The binder covered a pocket in peptide deformylase from Spirochaetota, along with the loops at its rim and a neighbouring patch near the target's C terminus. The pocket was walled by strand and helix residues, many of them nonpolar, and its entrance carried several acidic side chains.

Target sequence: MVRKICYYGNPILRKKAAKVEKFDNELKELIDDMIETMYEADGVGLAAPQIGESLQIAIVDPDPSQNGLTRIVLMNPEIETIGIESEVKEEGCLSVPGIYSEVKRNLRLKVKAQDIDGSPLEFEADGFFARIIQHETDHLNGVLFVDKVIPREKSKVEKKLKELFKFHAV

Starting design, an 84-residue minibinder: YAAPLEEVLRRLEQGEATLIIRDDDTGESVPVRVLSVDAENRRYRVRVEEDPDLEQQILHLKLPSGRTRALAVFPFEKGKTYEF

A model of the two together, with the target as the first chain:
Amino acid sequence: MVRKICYYGNPILRKKAAKVEKFDNELKELIDDMIETMYEADGVGLAAPQIGESLQIAIVDPDPSQNGLTRIVLMNPEIETIGIESEVKEEGCLSVPGIYSEVKRNLRLKVKAQDIDGSPLEFEADGFFARIIQHETDHLNGVLFVDKVIPREKSKVEKKLKELFKFHAV
Amino acid sequence: YAAPLEEVLRRLEQGEATLIIRDDDTGESVPVRVLSVDAENRRYRVRVEEDPDLEQQILHLKLPSGRTRALAVFPFEKGKTYEF
Repeated sequence: MVRKICYYGNPILRKKAAKVEKFDNELKELIDDMIETMYEADGVGLAAPQIGESLQIAIVDPDPSQNGLTRIVLMNPEIETIGIESEVKEEGCLSVPGIYSEVKRNLRLKVKAQDIDGSPLEFEADGFFARIIQHETDHLNGVLFVDKVIPREKSKVEKKLKELFKFHAV
Repeated sequence: YAAPLEEVLRRLEQGEATLIIRDDDTGESVPVRVLSVDAENRRYRVRVEEDPDLEQQILHLKLPSGRTRALAVFPFEKGKTYEF
């Protein structure tokens, strides 16, 4: 079932999400809803807080055109950067429509998480895949990409956020 | 994580997608006219020709598949032109 996306200003987007402790059929249904919601919204990543669920769940799919072949589902993810190489690239967020801005991210990660059955997952990610994972894991800590835009973008992004969500004048 | 803005602009410019204003709670929507796309400057202009008459007004890119992607949250008014 497609779920309603929570937009900027919704307090749930600022909460630290709870760990997933029960790997049951309710979790499987929630994950199916998240996957459907992400693709319906033309996304390449989604975190559970974005659909009103304060849980440590992230869906990542860097190439949706591959019919799920590049999709991974992460419960309770923990990331560590590998090396110091970073890249500045533009990001957008399904919960912050109409705002795209540049964010510096590490190029390579070590990722630890659990799969849908609660079994350990461990892998390395790089490039765009690593960028999406960092973006989605930030959501699980109440952090939005607009908090991490490079310094020269900050005032422009702040004005757009006020204009679009709280202080719009006709 | 949203797909890149360049993809949105390209789809609008090539006529591969349309725009609607939708109330995400009810699913009701009205179409929006694309006036121009300036892909080089990363802007597009739209005109609201029908009264949205919706409690919630979210601009969506609508794909041929029927999928939609939110582009802006804005109090749209009939007869107005907007640039994003």

All structures and effects on binding were computed, and none was measured. In the starting model, binder Y1 occupied the pocket, while the strand containing binder residues 67 to 71 ran past target E40, D42 and G98. Every mutation was made in the binder, and each mutant was compared with the template, meaning the best design up to that point.

## Mutant 1: R69N

Under R69N, predicted affinity for the target held steady, and the starting design remained the template. Binder R69 had packed against target D42, formed a salt bridge with it and hydrogen-bonded to target Y100. Asparagine kept only the packing, while the backbone of binder A3 gained a hydrogen bond to Y100. The arginine's polar contacts therefore seemed dispensable in this background, perhaps because the new bond compensated.

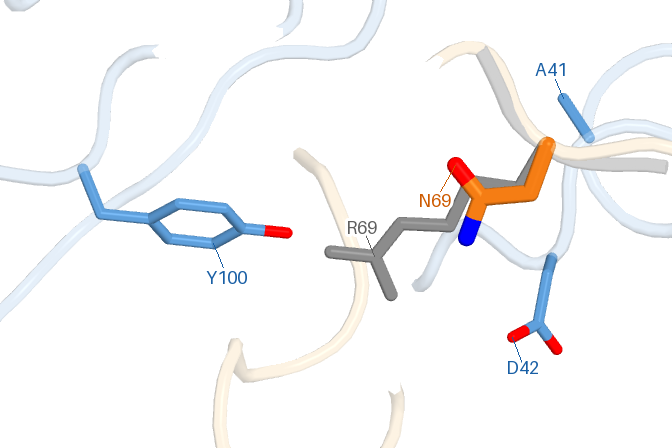
R69N beside target A41, D42 and Y100, with the old side chain in gray, the new one in orange and target residues in blue. Here and below, any dashes link polar atoms that lie close in one sampled model; only those that persist from model to model count as bonds in the text.

## Mutant 2: A2V, F74Y

The A2V/F74Y variant was predicted to bind more avidly than the template and replaced it. Binder A2 had made a backbone hydrogen bond with target G92 and packed on G92 and C93. Valine kept these contacts and also reached target L94, a natural partner for a branched nonpolar side chain. Binder F74 had only grazed target H168, and tyrosine made no persistent contact.

Elsewhere, binder Y1 gained a hydrogen bond to the backbone of target E90, binder V73 packed on target F167, and binder R67 lost its salt bridge with target D42. The added packing at position 2 was a plausible source of the gain, although neither mutation was tested alone.

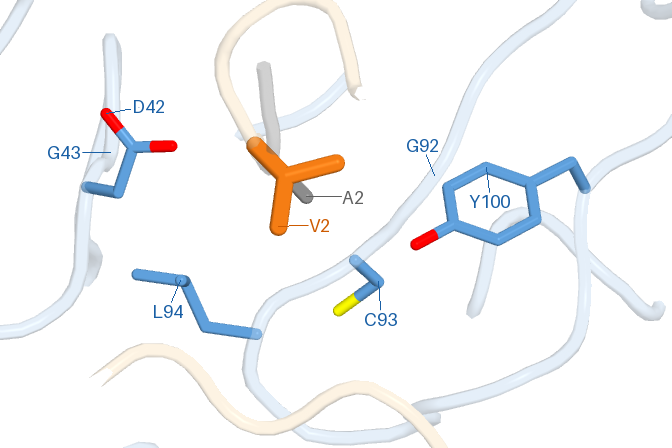
A2V among target G92, C93, L94 and Y100.

## Mutant 3: Y1I, V2P, A3L

Together, Y1I, V2P and A3L appeared highly detrimental to predicted binding and were not kept. Binder Y1 had packed against target V44, E91, F128, R131, I132 and H135. The shorter isoleucine preserved the backbone hydrogen bonds to target V44, G45 and E136, but lost the packing on E91, F128 and R131 and the bond to E90.

Proline at binder position 2 packed as valine had but, lacking an amide hydrogen, gave up the backbone bond to target G92. Leucine at position 3 kept alanine's contacts with target D42 and added packing on V44, and binder R67 regained its salt bridge. An underfilled pocket and the missing backbone bond may both have outweighed these additions.

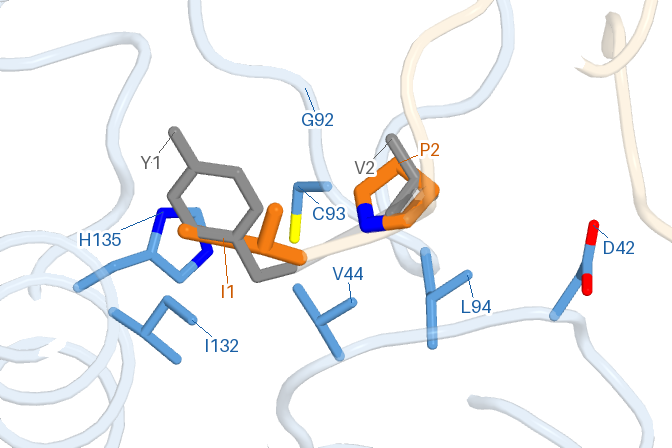
Y1I and V2P with target V44, G92, L94, I132 and H135.

## Mutant 4: Y1M, A3G, T68M

The combination of Y1M, A3G and T68M was likely an improvement in predicted binding, and it became the template. Methionine at binder position 1 kept the backbone bonds and all the pocket packing of tyrosine, giving up only the bond to target E90. Its long, flexible side chain plausibly suited the site, since this enzyme removes the formyl group from the N-terminal methionine of new proteins.

Glycine at binder position 3 lost alanine's backbone bond and packing with target D42 and merely brushed V44 and Y100. Binder M68 made a backbone hydrogen bond with target E40, where threonine had lain only loosely in the template. Binder V2 traded target C93 for Y100, the backbone of binder L5 bonded to target E90, and binder R67 packed on target Y39, while binder V73 left target F167. The gain could not be assigned to any one mutation.

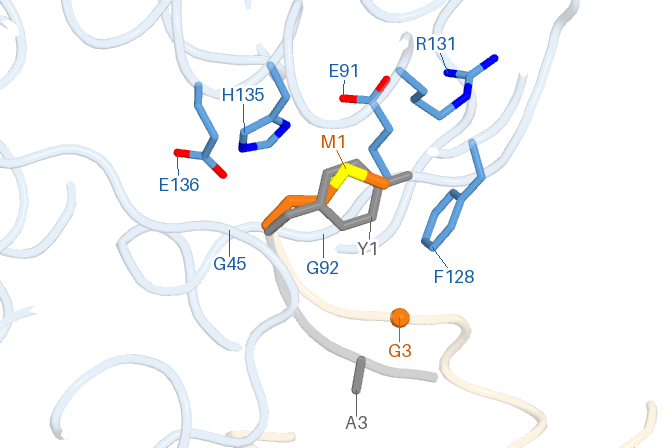
Y1M and A3G with target G45, E91, F128, R131, H135 and E136.

## Mutant 5: M1W

Under M1W, predicted affinity fell sharply, and methionine was retained. Tryptophan touched the same pocket residues and made the same backbone bonds, so its own contacts did not explain the loss. Nearby, binder V2 shifted from target Y100 to C93, binder L5 lost its bond to target E90, and binder E6 came close to that like-charged residue. A pocket that had accommodated tyrosine may have accepted the wider indole only by displacing the adjoining chain.

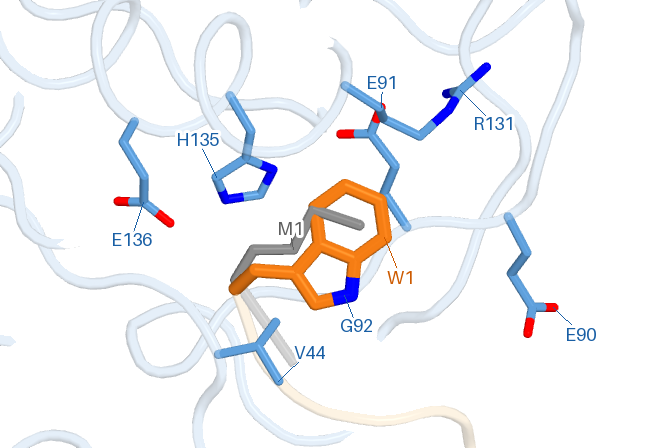
M1W among target V44, E91, R131, H135 and E136.

## Mutant 6: I58W, M68N

The I58W/M68N variant was expected to bind far less avidly than the template and was set aside. Binder I58 had packed on target Y7, and tryptophan extended this to P97, L164 and H168. Asparagine at binder position 68 kept methionine's backbone bond with target E40. Binder R11 gained a salt bridge with target D42, on which binder R67 no longer packed.

The broader contacts gave no clear reason for the decline. Crowding by tryptophan and asparagine's poor suitability for a strand were both possible causes.

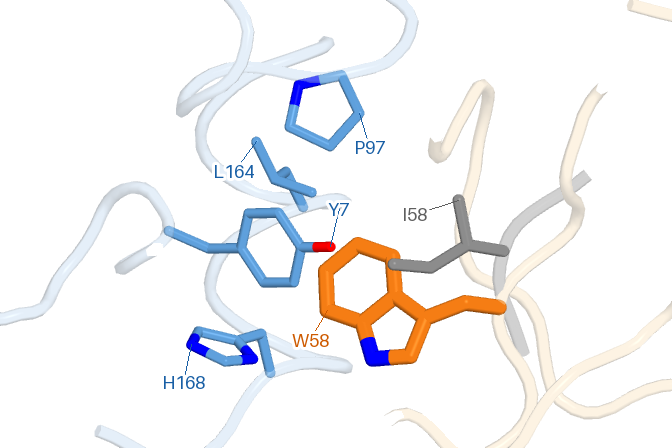
I58W against target Y7, P97, L164 and H168.

## Mutant 7: G3A, R22Q, R42S

G3A, R22Q and R42S together appeared very harmful to modelled binding, leaving the template unchanged. Alanine at binder position 3 restored the backbone bond and packing with target D42, although binder V2 lost target Y100 and binder L5 lost target E90. Binder R22 and R42 had formed salt bridges with target E40 and E90, respectively, and neither neutral replacement held a stable contact. Removing positive charge from beside the acidic rim was a reasonable explanation, but a contribution from G3A could not be excluded.

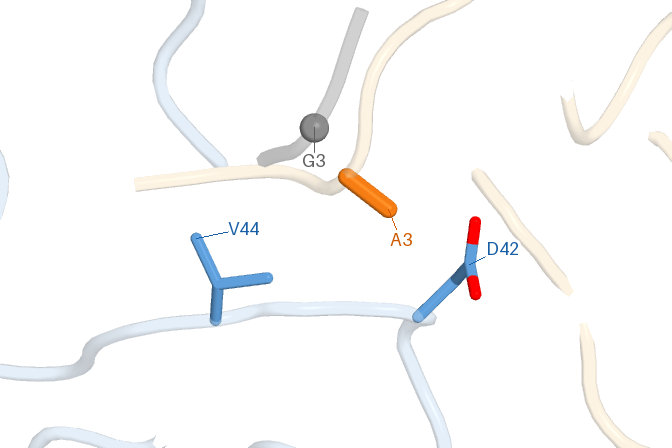
G3A next to target D42 and V44.

## Mutant 8: P75R

P75R was likely an improvement in predicted binding and was carried forward. Binder P75 had packed on target F167, and arginine did the same, with no other contacts gained or lost. The contacts thus left the benefit unexplained. Arginine can lay its long chain and charged group against an aromatic ring, and replacing proline may also have relaxed the binder loop.

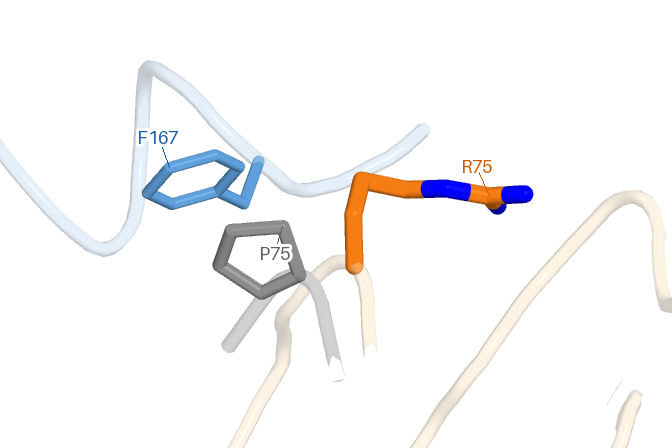
P75R beside target F167.

## Mutant 9: R67W

Under R67W, computed affinity dropped steeply, so arginine stayed. Binder R67 had hydrogen-bonded to the backbone of target Y39 and packed on Y39 and E40. Tryptophan packed on E40 and D42 but lost Y39 altogether. Binder R69 also stopped packing on D42 and binder L5 lost its bond to target E90, despite new packing of binder A70 on target Y7 and P97. This acidic edge probably preferred a flexible, positive hydrogen-bond donor to a bulky ring.

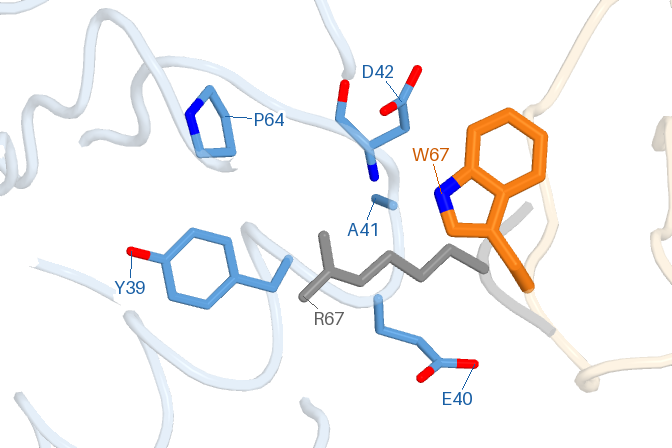
R67W with target Y39, E40, A41 and D42.

## Mutant 10: G66Y, R67T

The G66Y/R67T variant was predicted to bind much less avidly than the template and was discarded. It could not be placed reliably on the target, so no new contacts could be assigned. In the template, binder G66 had lightly touched target E40, next to the contacts of binder R67 with target Y39 and E40. Threonine was probably too short to reproduce those, and tyrosine may have disturbed a backbone shape that depended on glycine.

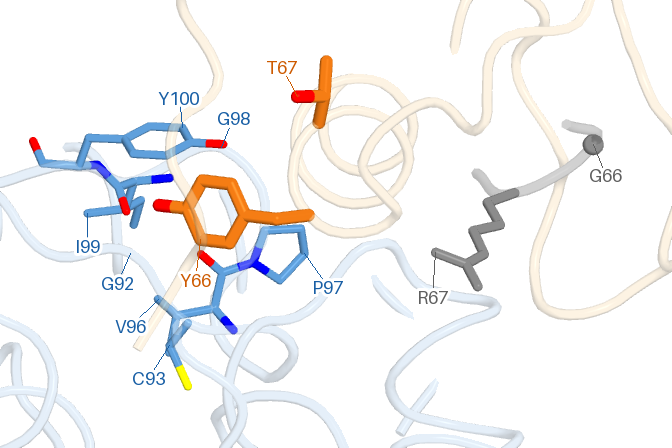
G66Y and R67T laid onto the template's pose, with target G92, C93, P97, G98 and Y100.

## Mutant 11: M1Y, P64E, R75P

M1Y, P64E and R75P jointly appeared strongly detrimental to predicted binding and were not adopted. Again, the model gave no trustworthy binding arrangement. The mutations removed binder M1 from the pocket and binder R75 from target F167, while binder P64 had made no lasting target contact. Y1 and P75 had both occurred in earlier templates, so their return seemed an incomplete explanation. P64E may have altered the binder's own structure or added unfavorable charge near the acidic rim.

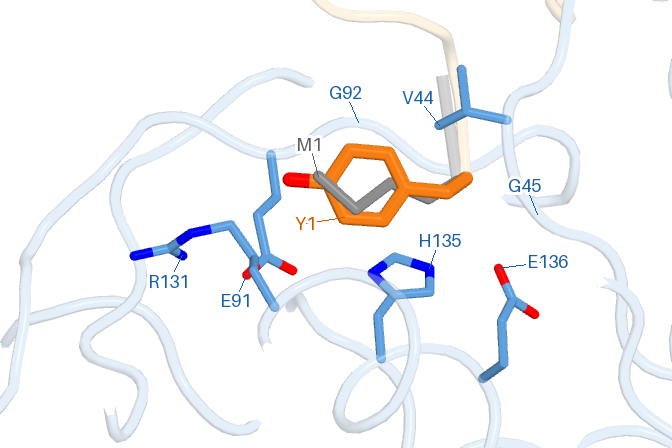
M1Y with target V44, G45, E91, R131, H135 and E136.

## Mutant 12: Y74W, R75L

Y74W with R75L was likely a setback for predicted binding, though a more moderate one, and the template stood. Binder Y74 and R75 had both packed on target F167. Tryptophan moved to target E163, leucine stayed on F167, and binder L5 lost its bond to target E90. Weaker coverage of the F167 ring may have been responsible, but the two mutations were not separated.

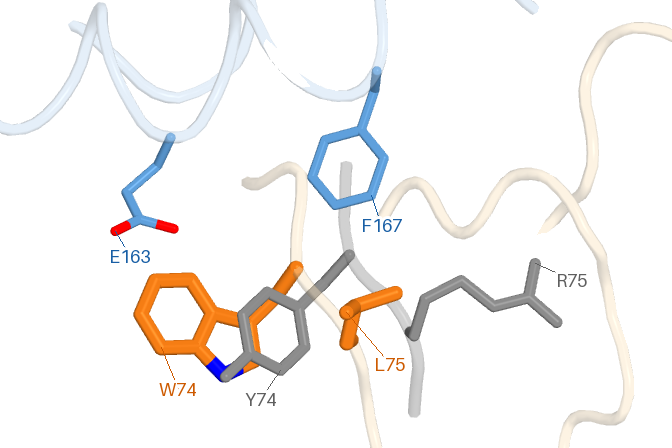
Y74W and R75L with target E163 and F167.

## Mutant 13: L5D, V73W, R75Q

Under L5D, V73W and R75Q, expected affinity went down greatly, and none was kept. Aspartate at binder position 5 still packed on target Y100 but lost leucine's backbone bond to target E90, and it brought negative charge toward that acidic region. Binder V73 had nestled among target P97, L164, F167 and H168. Of these, tryptophan kept only H168, reaching Y7 and F165 instead, which suggested that it was too large for valine's niche. Binder Q75 remained on target F167, but binder Y74 lost it.

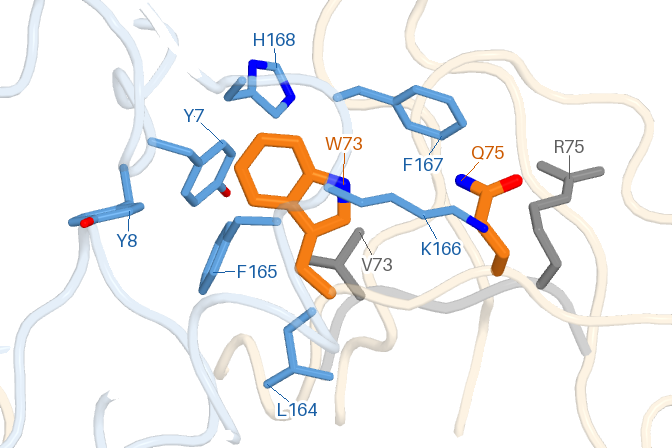
V73W and R75Q with target Y7, L164, F165, F167 and H168.

## Mutant 14: R69S

The R69S variant was predicted to bind far less avidly than the template, which kept its arginine. Serine packed only on target A41, giving up the salt bridge and packing with D42 and the hydrogen bond to Y100. Binder L5 also lost target E90, and binder Y74 lost target F167.

Asparagine had been tolerated here, so the loss of charge alone was an insufficient explanation. It had, however, still packed on D42, in a design where binder A3 also held that residue. With glycine at position 3, the binder may have depended more on position 69.

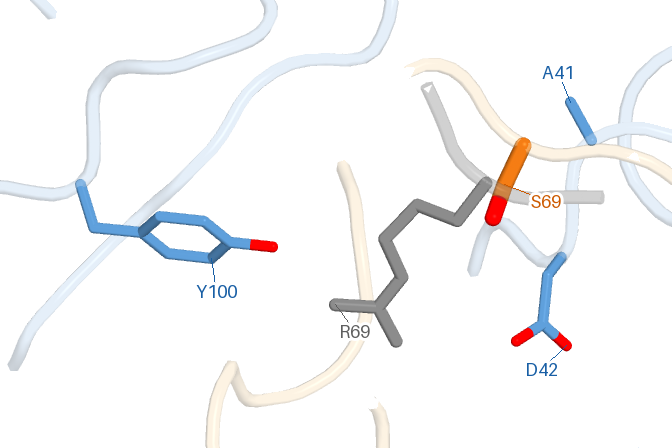
R69S near target A41, D42 and Y100.

## Mutant 15: V2K

V2K appeared severely detrimental to computed binding, and valine was retained. Lysine kept the backbone bond with target G92 and the packing on G92, L94 and Y100, and it added C93, while binder L5 lost its bond to target E90. The contacts explained little of so large a decline. The likeliest inference was that a charged group, lacking an acidic partner, was costly in this largely nonpolar site.

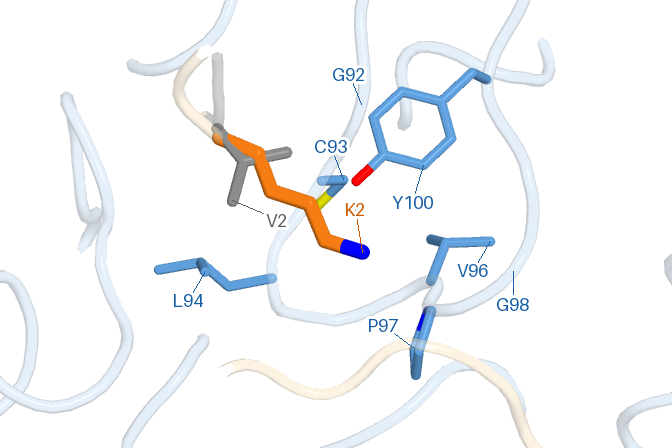
V2K among target G92, C93, L94, P97 and Y100.

## Final design

The best design was mutant 8, which carried Y1M, A2V, A3G, T68M, F74Y and P75R. Its interface was modelled with confidence, and it was predicted to bind far better than the starting design.

Final sequence: MVGPLEEVLRRLEQGEATLIIRDDDTGESVPVRVLSVDAENRRYRVRVEEDPDLEQQILHLKLPSGRMRALAVYRFEKGKTYEF

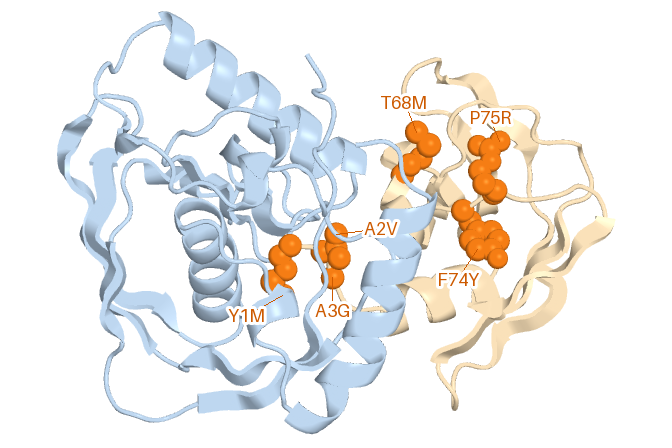
The final complex, with the target in pale blue, the binder in pale orange and side chains that differ from the start as orange spheres.

## What the predictions favored

The predictions favored an N terminus seated in the pocket, with backbone hydrogen bonds to target V44, G45, G92 and E136. Methionine at binder position 1 filled the pocket in the best design, and tyrosine had also fitted. Position 2 suited a small nonpolar residue such as valine, followed by glycine at position 3 and leucine at position 5, against target Y100.

Along the acidic rim, the favored design placed binder R67 at target Y39 and E40, binder R69 at target D42 and binder R42 at target E90, with the backbone of binder M68 bonded to target E40. On the neighbouring patch, compact binder residues I58 and V73 met target Y7 and the P97/L164 niche, respectively, while binder Y74 and R75 covered target F167.

The clearest changes to avoid, each tested alone, were tryptophan at binder position 1 or 67, lysine at position 2 and serine at position 69. Isoleucine at position 1, proline at position 2, aspartate at position 5, tryptophan at position 58, 73 or 74, and removal of binder R22 and R42 were suspect only as parts of unfavorable combinations. Side chains that touched more of the target often failed to improve predicted binding, and fit to each site's size and charge appeared to matter more.